# Mutating a minibinder against a CENP-V/GFA domain-containing protein

The target is a CENP-V/GFA domain-containing protein.

Target sequence: MRGECICGAIVFEVTGSLPGLYQCHCSICRKQGGSASNTGMIVAKGNFSWLSGQKNISSYVKESGFRSDFCSVCGAVVPNRFRDRPYVWVPAGALDDSEPLEIIAHICVGSKASWDKLIPKELAQYDSMPTLTELIDLVHLNTGS

Starting minibinder: NKYKKEAEKIANKISDAVNQLIEKYAERSPKSKENVAKVDNLIDKLDAVWDQIEKEEMTEASLADARSKLEAILAEAKRVLQ

Folding the sequences together gives this model.
């Protein structure tokens, strides 16, 4: 599965078994995307590759460890390292949607914007941010049913 | 490999603890390049140990080395993020 920024200057690839997606509703994630939430995929480093354009990546980092990488040409959010873990965070909207992906959980729903009235039905909801270990485990569960 | 599984267990525990310290630090600290650099340096150090665990064939000796590095990083985080 390939992904890219808006202008195509940055191109990446995700391989192997795809984890579930999650949405974070905290205020920082809403500001990063200018939307109700941030939809992410947490991919093991061995399943992620930059294909081109890494030199065009700009970064914003907070003292909280929050990181937003984006294309210096078009501004689109692009993948970045997932804190200290051997994973890469991938914005789901940058993916080419060539394989089925599913949102499996919502986190930080206690901070959800009041105008966001979508109701996730059968999906797990968490009031706050789980630990990094818990989040990684959650999106890689792949609950075969 | 039992050494890799034990190293991952220790790394997960220490990484969670350090990231919790970072979040508390950010709640009470002003934004600055210096404070961002402190946090980024700790994350870089943890990432390097994770790379060691993921890329190397873990042995009893390399487990002891990784544990020592992780414990030192936690101690540093407690000192610099207070």
């Amino acid at each position: 599965m390939r992904g890219e920024c808006i202008c195509g200057a940055i191109v990446f690839e995700v391989t192997g078994s795809l984890p579930g997606l999650y949405q974070c509703h905290c205020s920082i994630c809403r500001k990063q995307g200018g939307s109700a939430s941030n939809t992410g995929m947490i991919v093991a480093k061995g399943n992620f590759s930059w294909l081109s354009g890494q030199k065009n990546i700009s970064s914003y980092v907070k003292e909280s460890g929050f990181r937003s990488d984006f294309c210096s040409v078009c501004g689109a959010v692009v993948p970045n390292r997932f804190r200290d873990r051997p994973y890469v965070w991938v914005p789901a909207g940058a993916l080419d949607d060539s394989e089925p992906l599913e949102i499996i959980a919502h986190i930080c729903v206690g901070s959800k914007a009041s105008w966001d009235k979508l109701i996730p039905k059968e999906l797990a909801q968490y009031d706050s941010m789980p630990t990094l270990t818990e989040l990684i485990d959650l999106v890689h569960l792949n609950t075969g049913s | 490999n039992k050494y890799k599984k034990e190293a991952e267990k220790i790394a997960n525990k220490i990484s969670d603890a350090v990231n919790q310290l970072i979040e508390k630090y950010a709640e009470r600290s002003p934004k600055s390049k210096e404070n961002v650099a402190k946090v980024d340096n700790l994350i870089d150090k943890l990432d390097a140990v994770w790379d060691q665990i993921e890329k190397e064939e873990m042995t009893e000796a390399s487990l002891a080395d990784a544990r020592s590095k992780l414990e030192a990083i936690l101690a540093e985080a407690k000192r610099v993020l207070q």

Every structure and binding effect described here is inferred by computation, not observed in an experiment.

## D40Q

If the starting design acquires D40Q, which way is binding predicted to move? Upward, by a lot.

The binder's Asp40, on helix 2, forms a salt bridge with target Arg81. Neutral Gln40 only brushes target Val61, Gly65 and Arg67, while binder Asp47 switches its salt bridge from target Lys45 to Arg81. These contacts don't readily explain so large a gain, though the helix may have carried too much negative charge here. This variant becomes the incumbent, the best design so far and the base for further mutations.

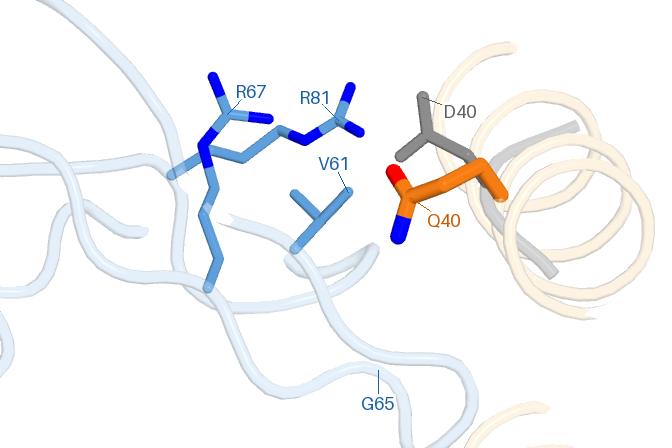
D40Q, with the old side chain in gray, the new one in orange, and target Val61, Gly65, Arg67 and Arg81 in blue. In every panel, a dashed line is a polar contact in that particular model; only those that persist from model to model count as bonds in the text.

## D47L

Is the D47L variant predicted to be a stronger binder than the incumbent, or a weaker one? A weaker one.

On binder helix 2, Leu47 trades the salt bridge to target Arg81 for packing against Arg81, Asp84 and Arg85. Binder Gln40 gains a hydrogen bond to target Arg81, but binder Asn19 loses its bond to target Arg83, and binder Trp50 loses its hold on target Asp84. Leucine's bulk may be unsettling its neighbors.

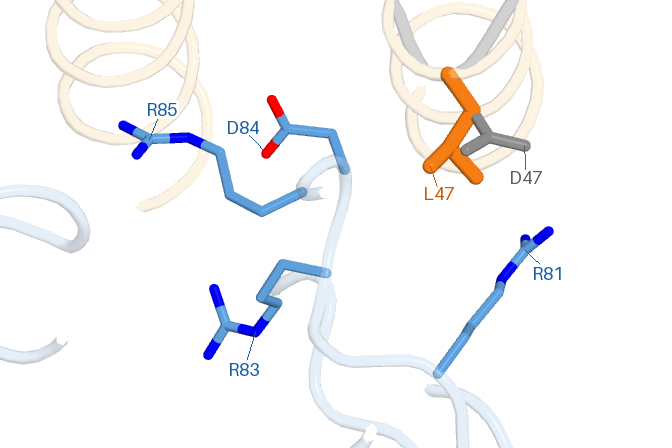
D47L beside target Arg81, Arg83, Asp84 and Arg85.

## D16N

Does D16N improve on the incumbent's predicted binding? No, it's a large step backward.

Asp16, on binder helix 1, forms a salt bridge with target Arg85, rests against Thr131, and hydrogen-bonds to Thr133 and the backbone of Leu132 and Thr133. Asparagine keeps only hydrogen bonds to Arg85 and Thr133, and the binder's Ser15, Asn19 and Trp50 lose hydrogen bonds too. Since the side chains are nearly the same shape, the charge probably matters.

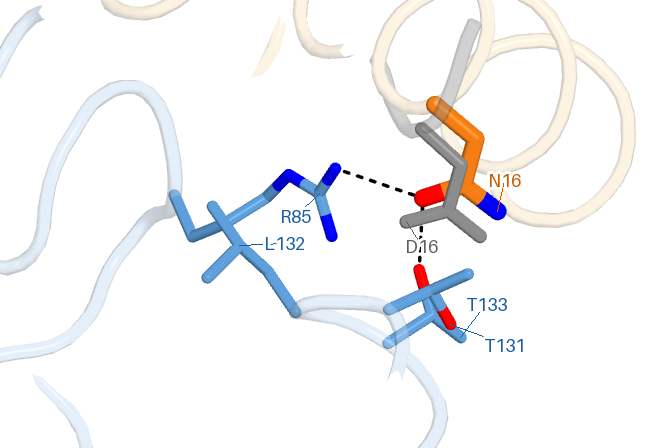
D16N with target Arg85, Thr131, Leu132 and Thr133.

## Q40N

Would you expect Q40N to make this a better or a worse binder? A worse one, by the prediction.

Asparagine has the same amide on a shorter arm. It still grazes target Val61 but no longer reaches Gly65 or Arg67, and binder Asp47 regains its salt bridge to target Lys45. Glutamine has now beaten both shorter residues, so reach may count, although such light contacts are thin evidence.

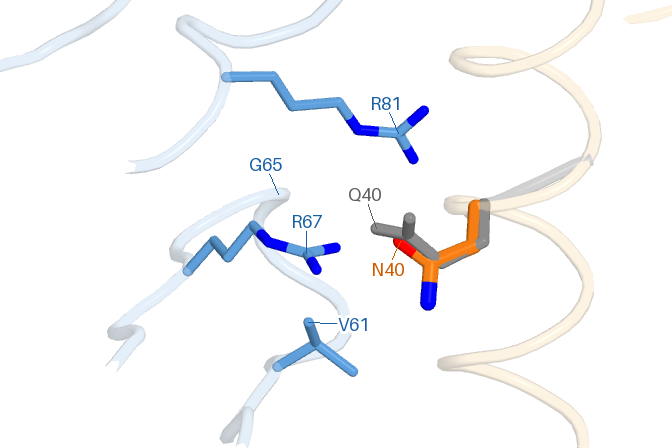
Q40N near target Val61, Gly65, Arg67 and Arg81.

## S15D

Suppose the incumbent picks up S15D: where does modelled binding go? Sharply downward.

Ser15, on binder helix 1, hydrogen-bonds to target Asp84 and Arg85 and nestles against the latter. The variant has no reliable predicted placement, so its contacts are unknown. A carboxylate here would plausibly repel target Asp84, and it cannot donate a hydrogen bond as serine does.

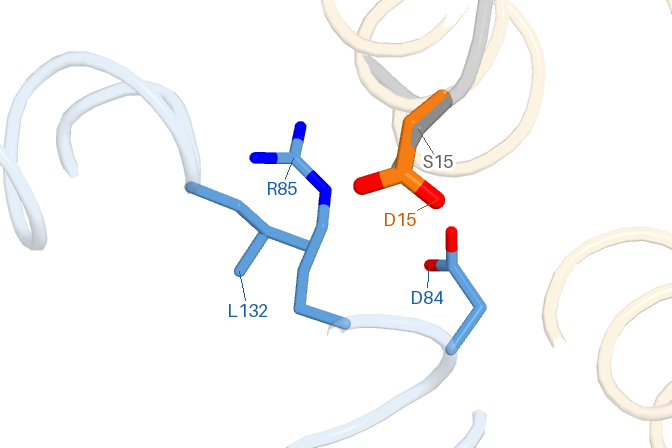
S15D laid onto the incumbent's pose, with target Asp84, Arg85 and Leu132.

## W50L

Which better describes the W50L variant, stronger or weaker than the incumbent? It is predicted to be far weaker.

Trp50, on binder helix 2, lies across target Asp84, Arg85 and Pro86 and hydrogen-bonds to Asp84. With leucine, the modelling settles on no convincing complex. Leucine has neither the broad ring nor its NH donor, and either loss could be responsible.

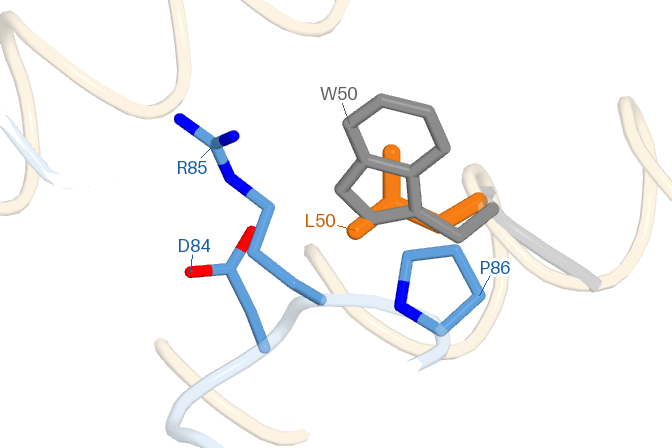
W50L overlaid on the incumbent's pose, against target Asp84, Arg85 and Pro86.

## D47A

Is the D47A variant a predicted improvement over the incumbent? Yes, it is.

Binder Asp47 gives up its salt bridge with target Arg81, and alanine's methyl group tucks against target Asp84. A likely reading is that removing an acid near Asp84 helps, provided the replacement is small: leucine removes the same charge but disturbs other contacts. D47A joins D40Q in the incumbent.

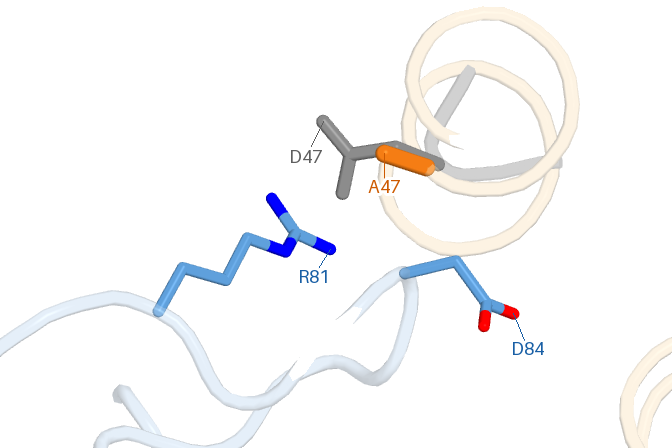
D47A with target Arg81 and Asp84.

## N35Y

What's your call on N35Y, a better binder or a worse one? The prediction is much worse.

Asn35, on binder helix 2, only skims target Glu63, yet the tyrosine variant cannot be placed on the target with confidence. The ring may be too bulky for this spot, but the old contact alone doesn't account for the drop.

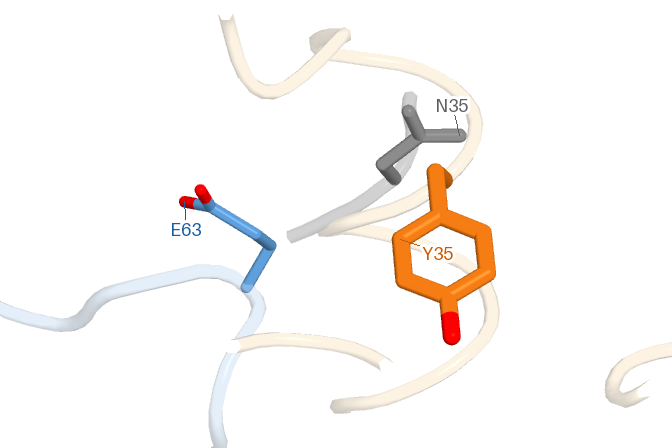
N35Y superimposed on the incumbent's pose, near target Glu63.

## S15K and N35D

If S15K and N35D arrive together, which way should binding move? Far downward, the modelling says.

The mutations replace binder Ser15, which hydrogen-bonds to target Asp84 and Arg85, and binder Asn35, at the edge of target Glu63. No dependable complex emerges. Lysine may be too long for serine's space, and aspartate may repel Glu63, but their effects can't be separated.

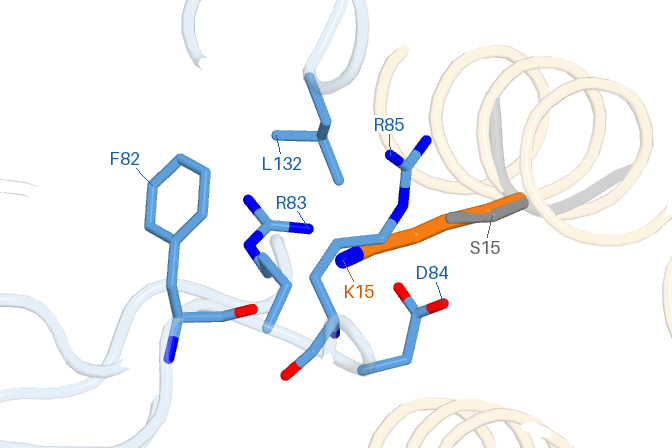
S15K laid onto the incumbent's pose, among target Phe82, Arg83, Asp84, Arg85 and Leu132.

## D16G

Does the D16G variant come out stronger or weaker than the incumbent? Its predicted binding is much weaker.

Without a side chain, binder position 16 loses its salt bridge to target Arg85 and its grip on Thr131 through Thr133. Nearby binder residues also shed contacts with target Asp84 and Arg85, and a new hydrogen bond from binder Asn12 to target Thr133 apparently can't compensate. Glycine may loosen the helix as well.

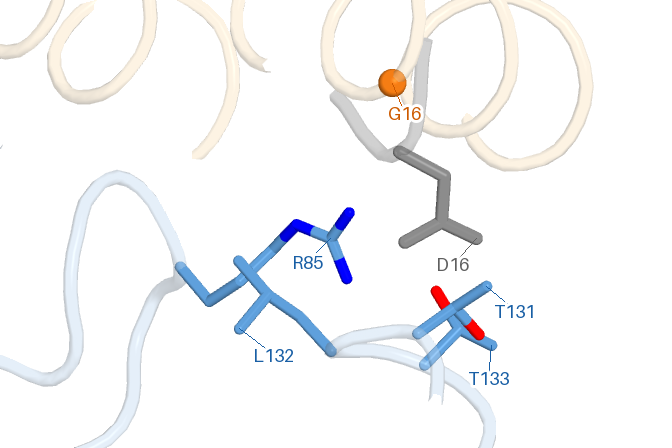
D16G facing target Arg85, Thr131, Leu132 and Thr133.

## D16S

Is D16S an advance on the incumbent? No, computed binding falls steeply.

This variant yields no trustworthy arrangement with the target. Serine can hydrogen-bond, but it is short and uncharged, so it probably cannot link target Arg85 to the backbone of Leu132 and Thr133 as binder Asp16 does. The asparagine and glycine results also point to a need for the carboxylate.

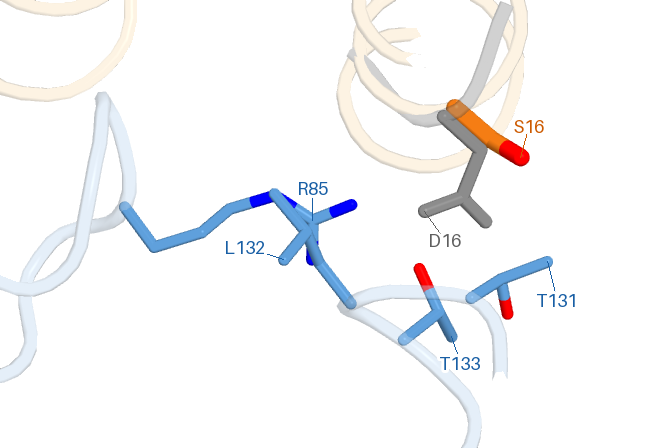
D16S overlaid on the incumbent's pose, with target Arg85, Thr131, Leu132 and Thr133.

## N1G

How would you judge N1G, for better or for worse? Neither; predicted binding stays comparable.

The binder's first residue sits in a loop and makes no lasting contact with the target as either asparagine or glycine, which likely explains the indifference. The incumbent keeps Asn1.

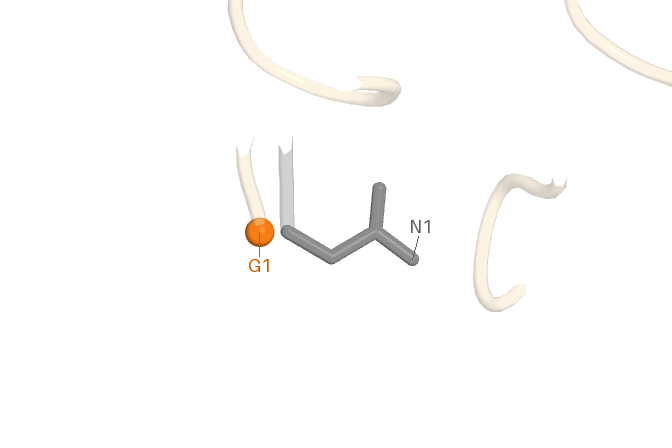
N1G, with no target residue close enough to draw.

## I22L and A47K

Imagine the incumbent with I22L and A47K: which direction does binding take? A long way down, in the prediction.

Binder Ile22, on helix 1, leans on target Ser64, and binder Ala47 on target Asp84. Neither replacement holds a steady contact, and the whole binder shifts. Its Asn12 and Ser15 lose hydrogen bonds to target Arg85, and its Val36 leaves target Lys62. Lysine might seem a natural partner for Asp84, but like leucine it may be too large for position 47. I22L could equally share the blame.

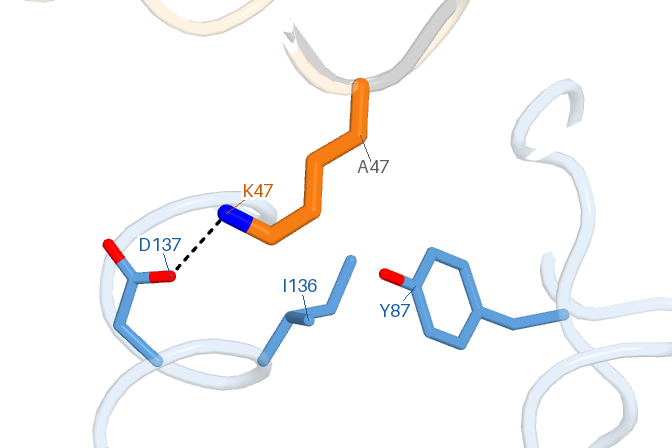
A47K with the old binder laid onto the new pose, near target Tyr87, Ile136 and Asp137.

## N19Q and V36N

Stronger or weaker: which fits the variant with N19Q and V36N? Weaker, as modelled.

On binder helix 1, Asn19 hydrogen-bonds to target Arg83 and Asp84 and touches Leu132. The longer Gln19 keeps Arg83 but trades the others for the target's Ser64 backbone. On binder helix 2, Val36 packs along target Val61, Lys62 and Glu63, whereas Asn36 packs against the latter two and bonds to the backbone of Val61 and Glu63.

Elsewhere, the binder gains a hydrogen bond to target Thr133 but loses others to Arg85 and Leu132. New hydrogen bonds need not repay what they displace, though either mutation could be the costly one.

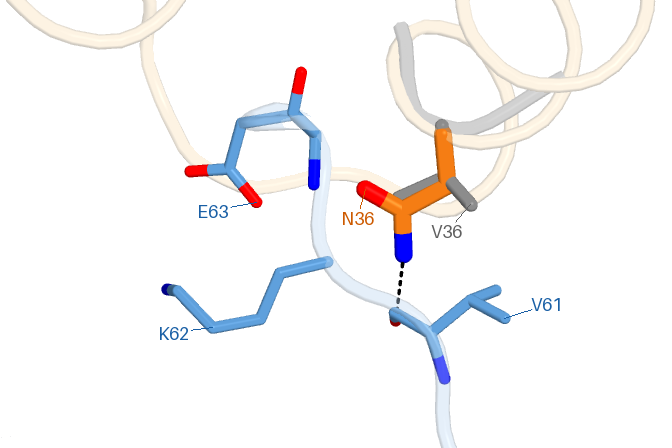
V36N alongside target Val61, Lys62 and Glu63.

## L46E

Does the L46E variant beat the incumbent in predicted binding? No, it falls far behind.

Leu46, on binder helix 2, sits against target Asp84, and the glutamate variant has no well-defined binding position. Putting one acid beside another is probably costly, and losing a hydrophobic side chain may also weaken the binder's own packing.

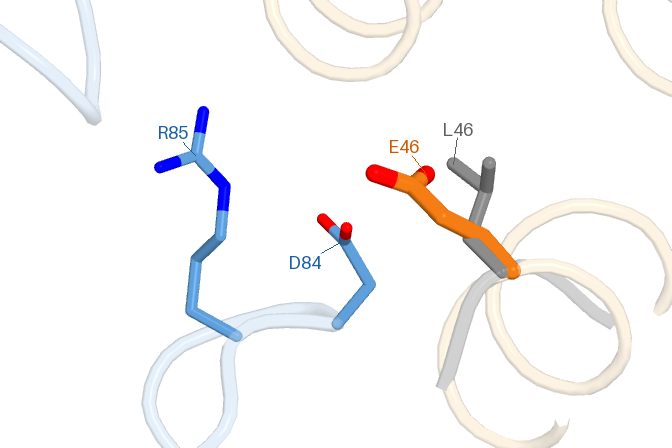
L46E superimposed on the incumbent's pose, beside target Asp84 and Arg85.

## E23Y and K55D

Would you say E23Y and K55D together make a better or a worse binder? A better one, according to the prediction.

On binder helix 1, Glu23 makes only glancing contact with target Ser64 and Arg83, while Tyr23 packs against Arg83. On binder helix 2, Lys55 has no stable target partner, while Asp55 forms a salt bridge with target Lys45. Aromatic rings often lie well against arginine, and an acid complements lysine, so either or both could help. Both enter the incumbent.

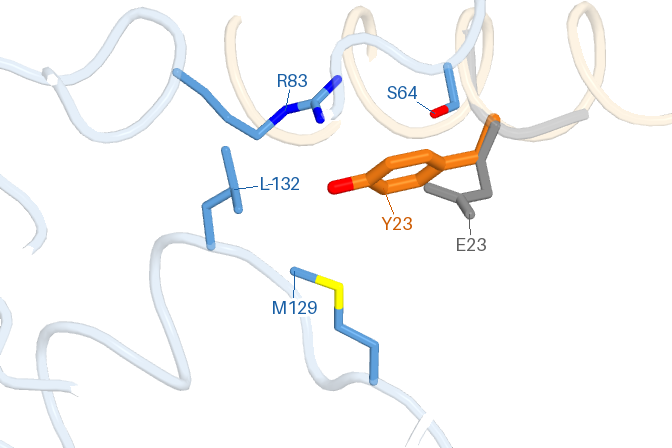
E23Y with target Ser64, Arg83, Met129 and Leu132.

## N12M and I22W

Add N12M and I22W to the incumbent, and where is binding expected to head? Steeply downward.

On binder helix 1, Met12 keeps Asn12's backbone hydrogen bond to target Arg85 but loses the side-chain bond and the contact with Thr133. Binder Trp22 reaches beyond isoleucine's contact with target Ser64, bonding to its backbone and covering Gly65 and Arg83. Meanwhile, binder Tyr23 moves from target Arg83 to Met129, and binder Ala26 and Lys31 stop packing against target Glu63. The lost amide, crowding by tryptophan, or both may be at fault.

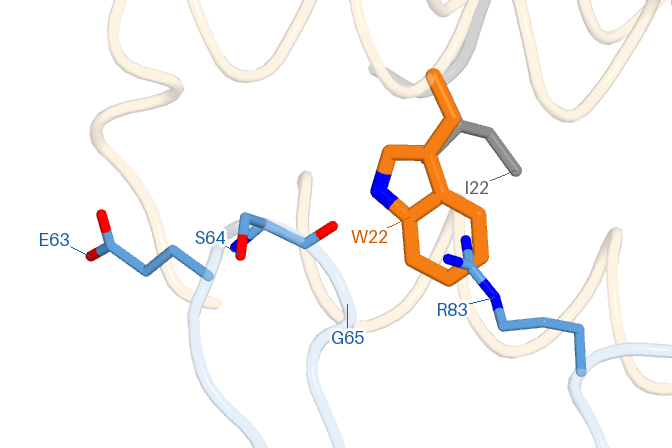
I22W among target Glu63, Ser64, Gly65 and Arg83.

## I43K

Is the I43K variant better described as stronger or weaker than the incumbent? It is computed to be weaker.

Ile43, on binder helix 2, rests on target Arg83 and Asp84. Lysine still touches Arg83 and adds a hydrogen bond to the target's Gly65 backbone, but it brings a positive charge close to that arginine, a probable penalty. Binder Gln40 gains packing with target Val61, while binder Tyr23 loses target Arg83 and binder Asn12 loses its backbone bond to target Arg85. Ile43 stays.

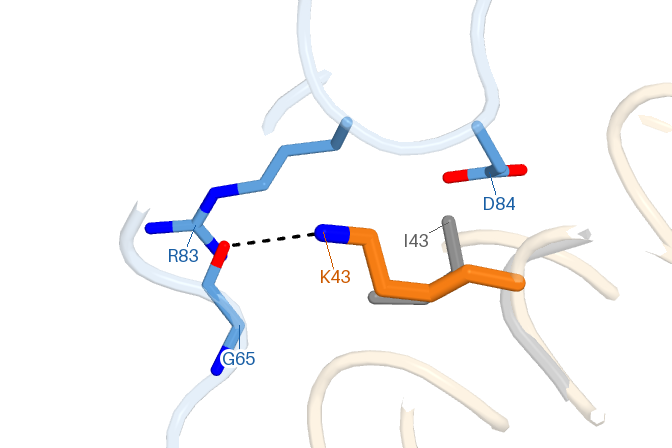
I43K next to target Gly65, Arg83 and Asp84.

## The resulting design

The best design in the series carries E23Y, D40Q, D47A and K55D. It is predicted to bind far better than the start, with a confidently modelled interface.

Final sequence: NKYKKEAEKIANKISDAVNQLIYKYAERSPKSKENVAKVQNLIDKLAAVWDQIEDEEMTEASLADARSKLEAILAEAKRVLQ

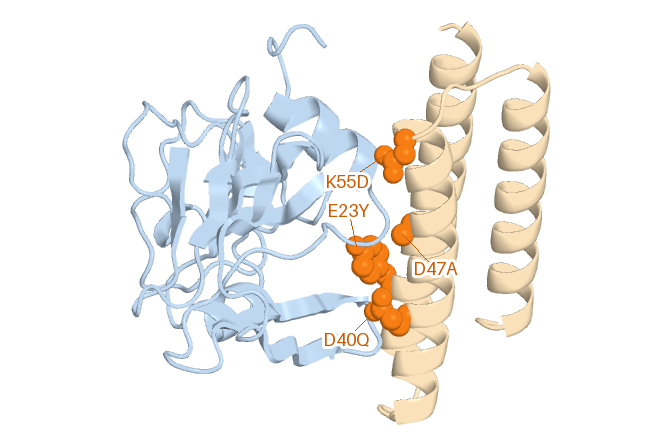
The whole final complex, with the target in pale blue, the binder in pale orange, and side chains that differ from the start as orange spheres.

## What this target wants from a binder

The predictions favor two helices gathered around the target's loop from Arg83 to Pro86. On binder helix 1, they favor short polar side chains: Asp16 to tie target Arg85 to Leu132 and Thr133, and Ser15 to bond with target Asp84 and Arg85. The binder's Asn12, Asn19 and Ile22, along with Val36 on helix 2, also look worth keeping, though they are changed only in paired mutations.

On binder helix 2, the preference is for nonpolar packing around target Asp84, from Ile43, Leu46, a small Ala47 and the hydrogen-bonding ring of Trp50. Glutamine does better than aspartate or asparagine at binder position 40. Binder Tyr23 and Asp55, meeting target Arg83 and Lys45 respectively, are favored as a pair.

The predictions argue against acids beside target Asp84, a positive charge at binder position 43, bulk at binder positions 35 and 47, and removing the binder's Asp16 carboxylate. They also suggest judging each salt bridge in its surroundings: predicted binding improves when binder Asp40 becomes glutamine and Asp47 becomes alanine, yet drops sharply with every replacement tried for Asp16.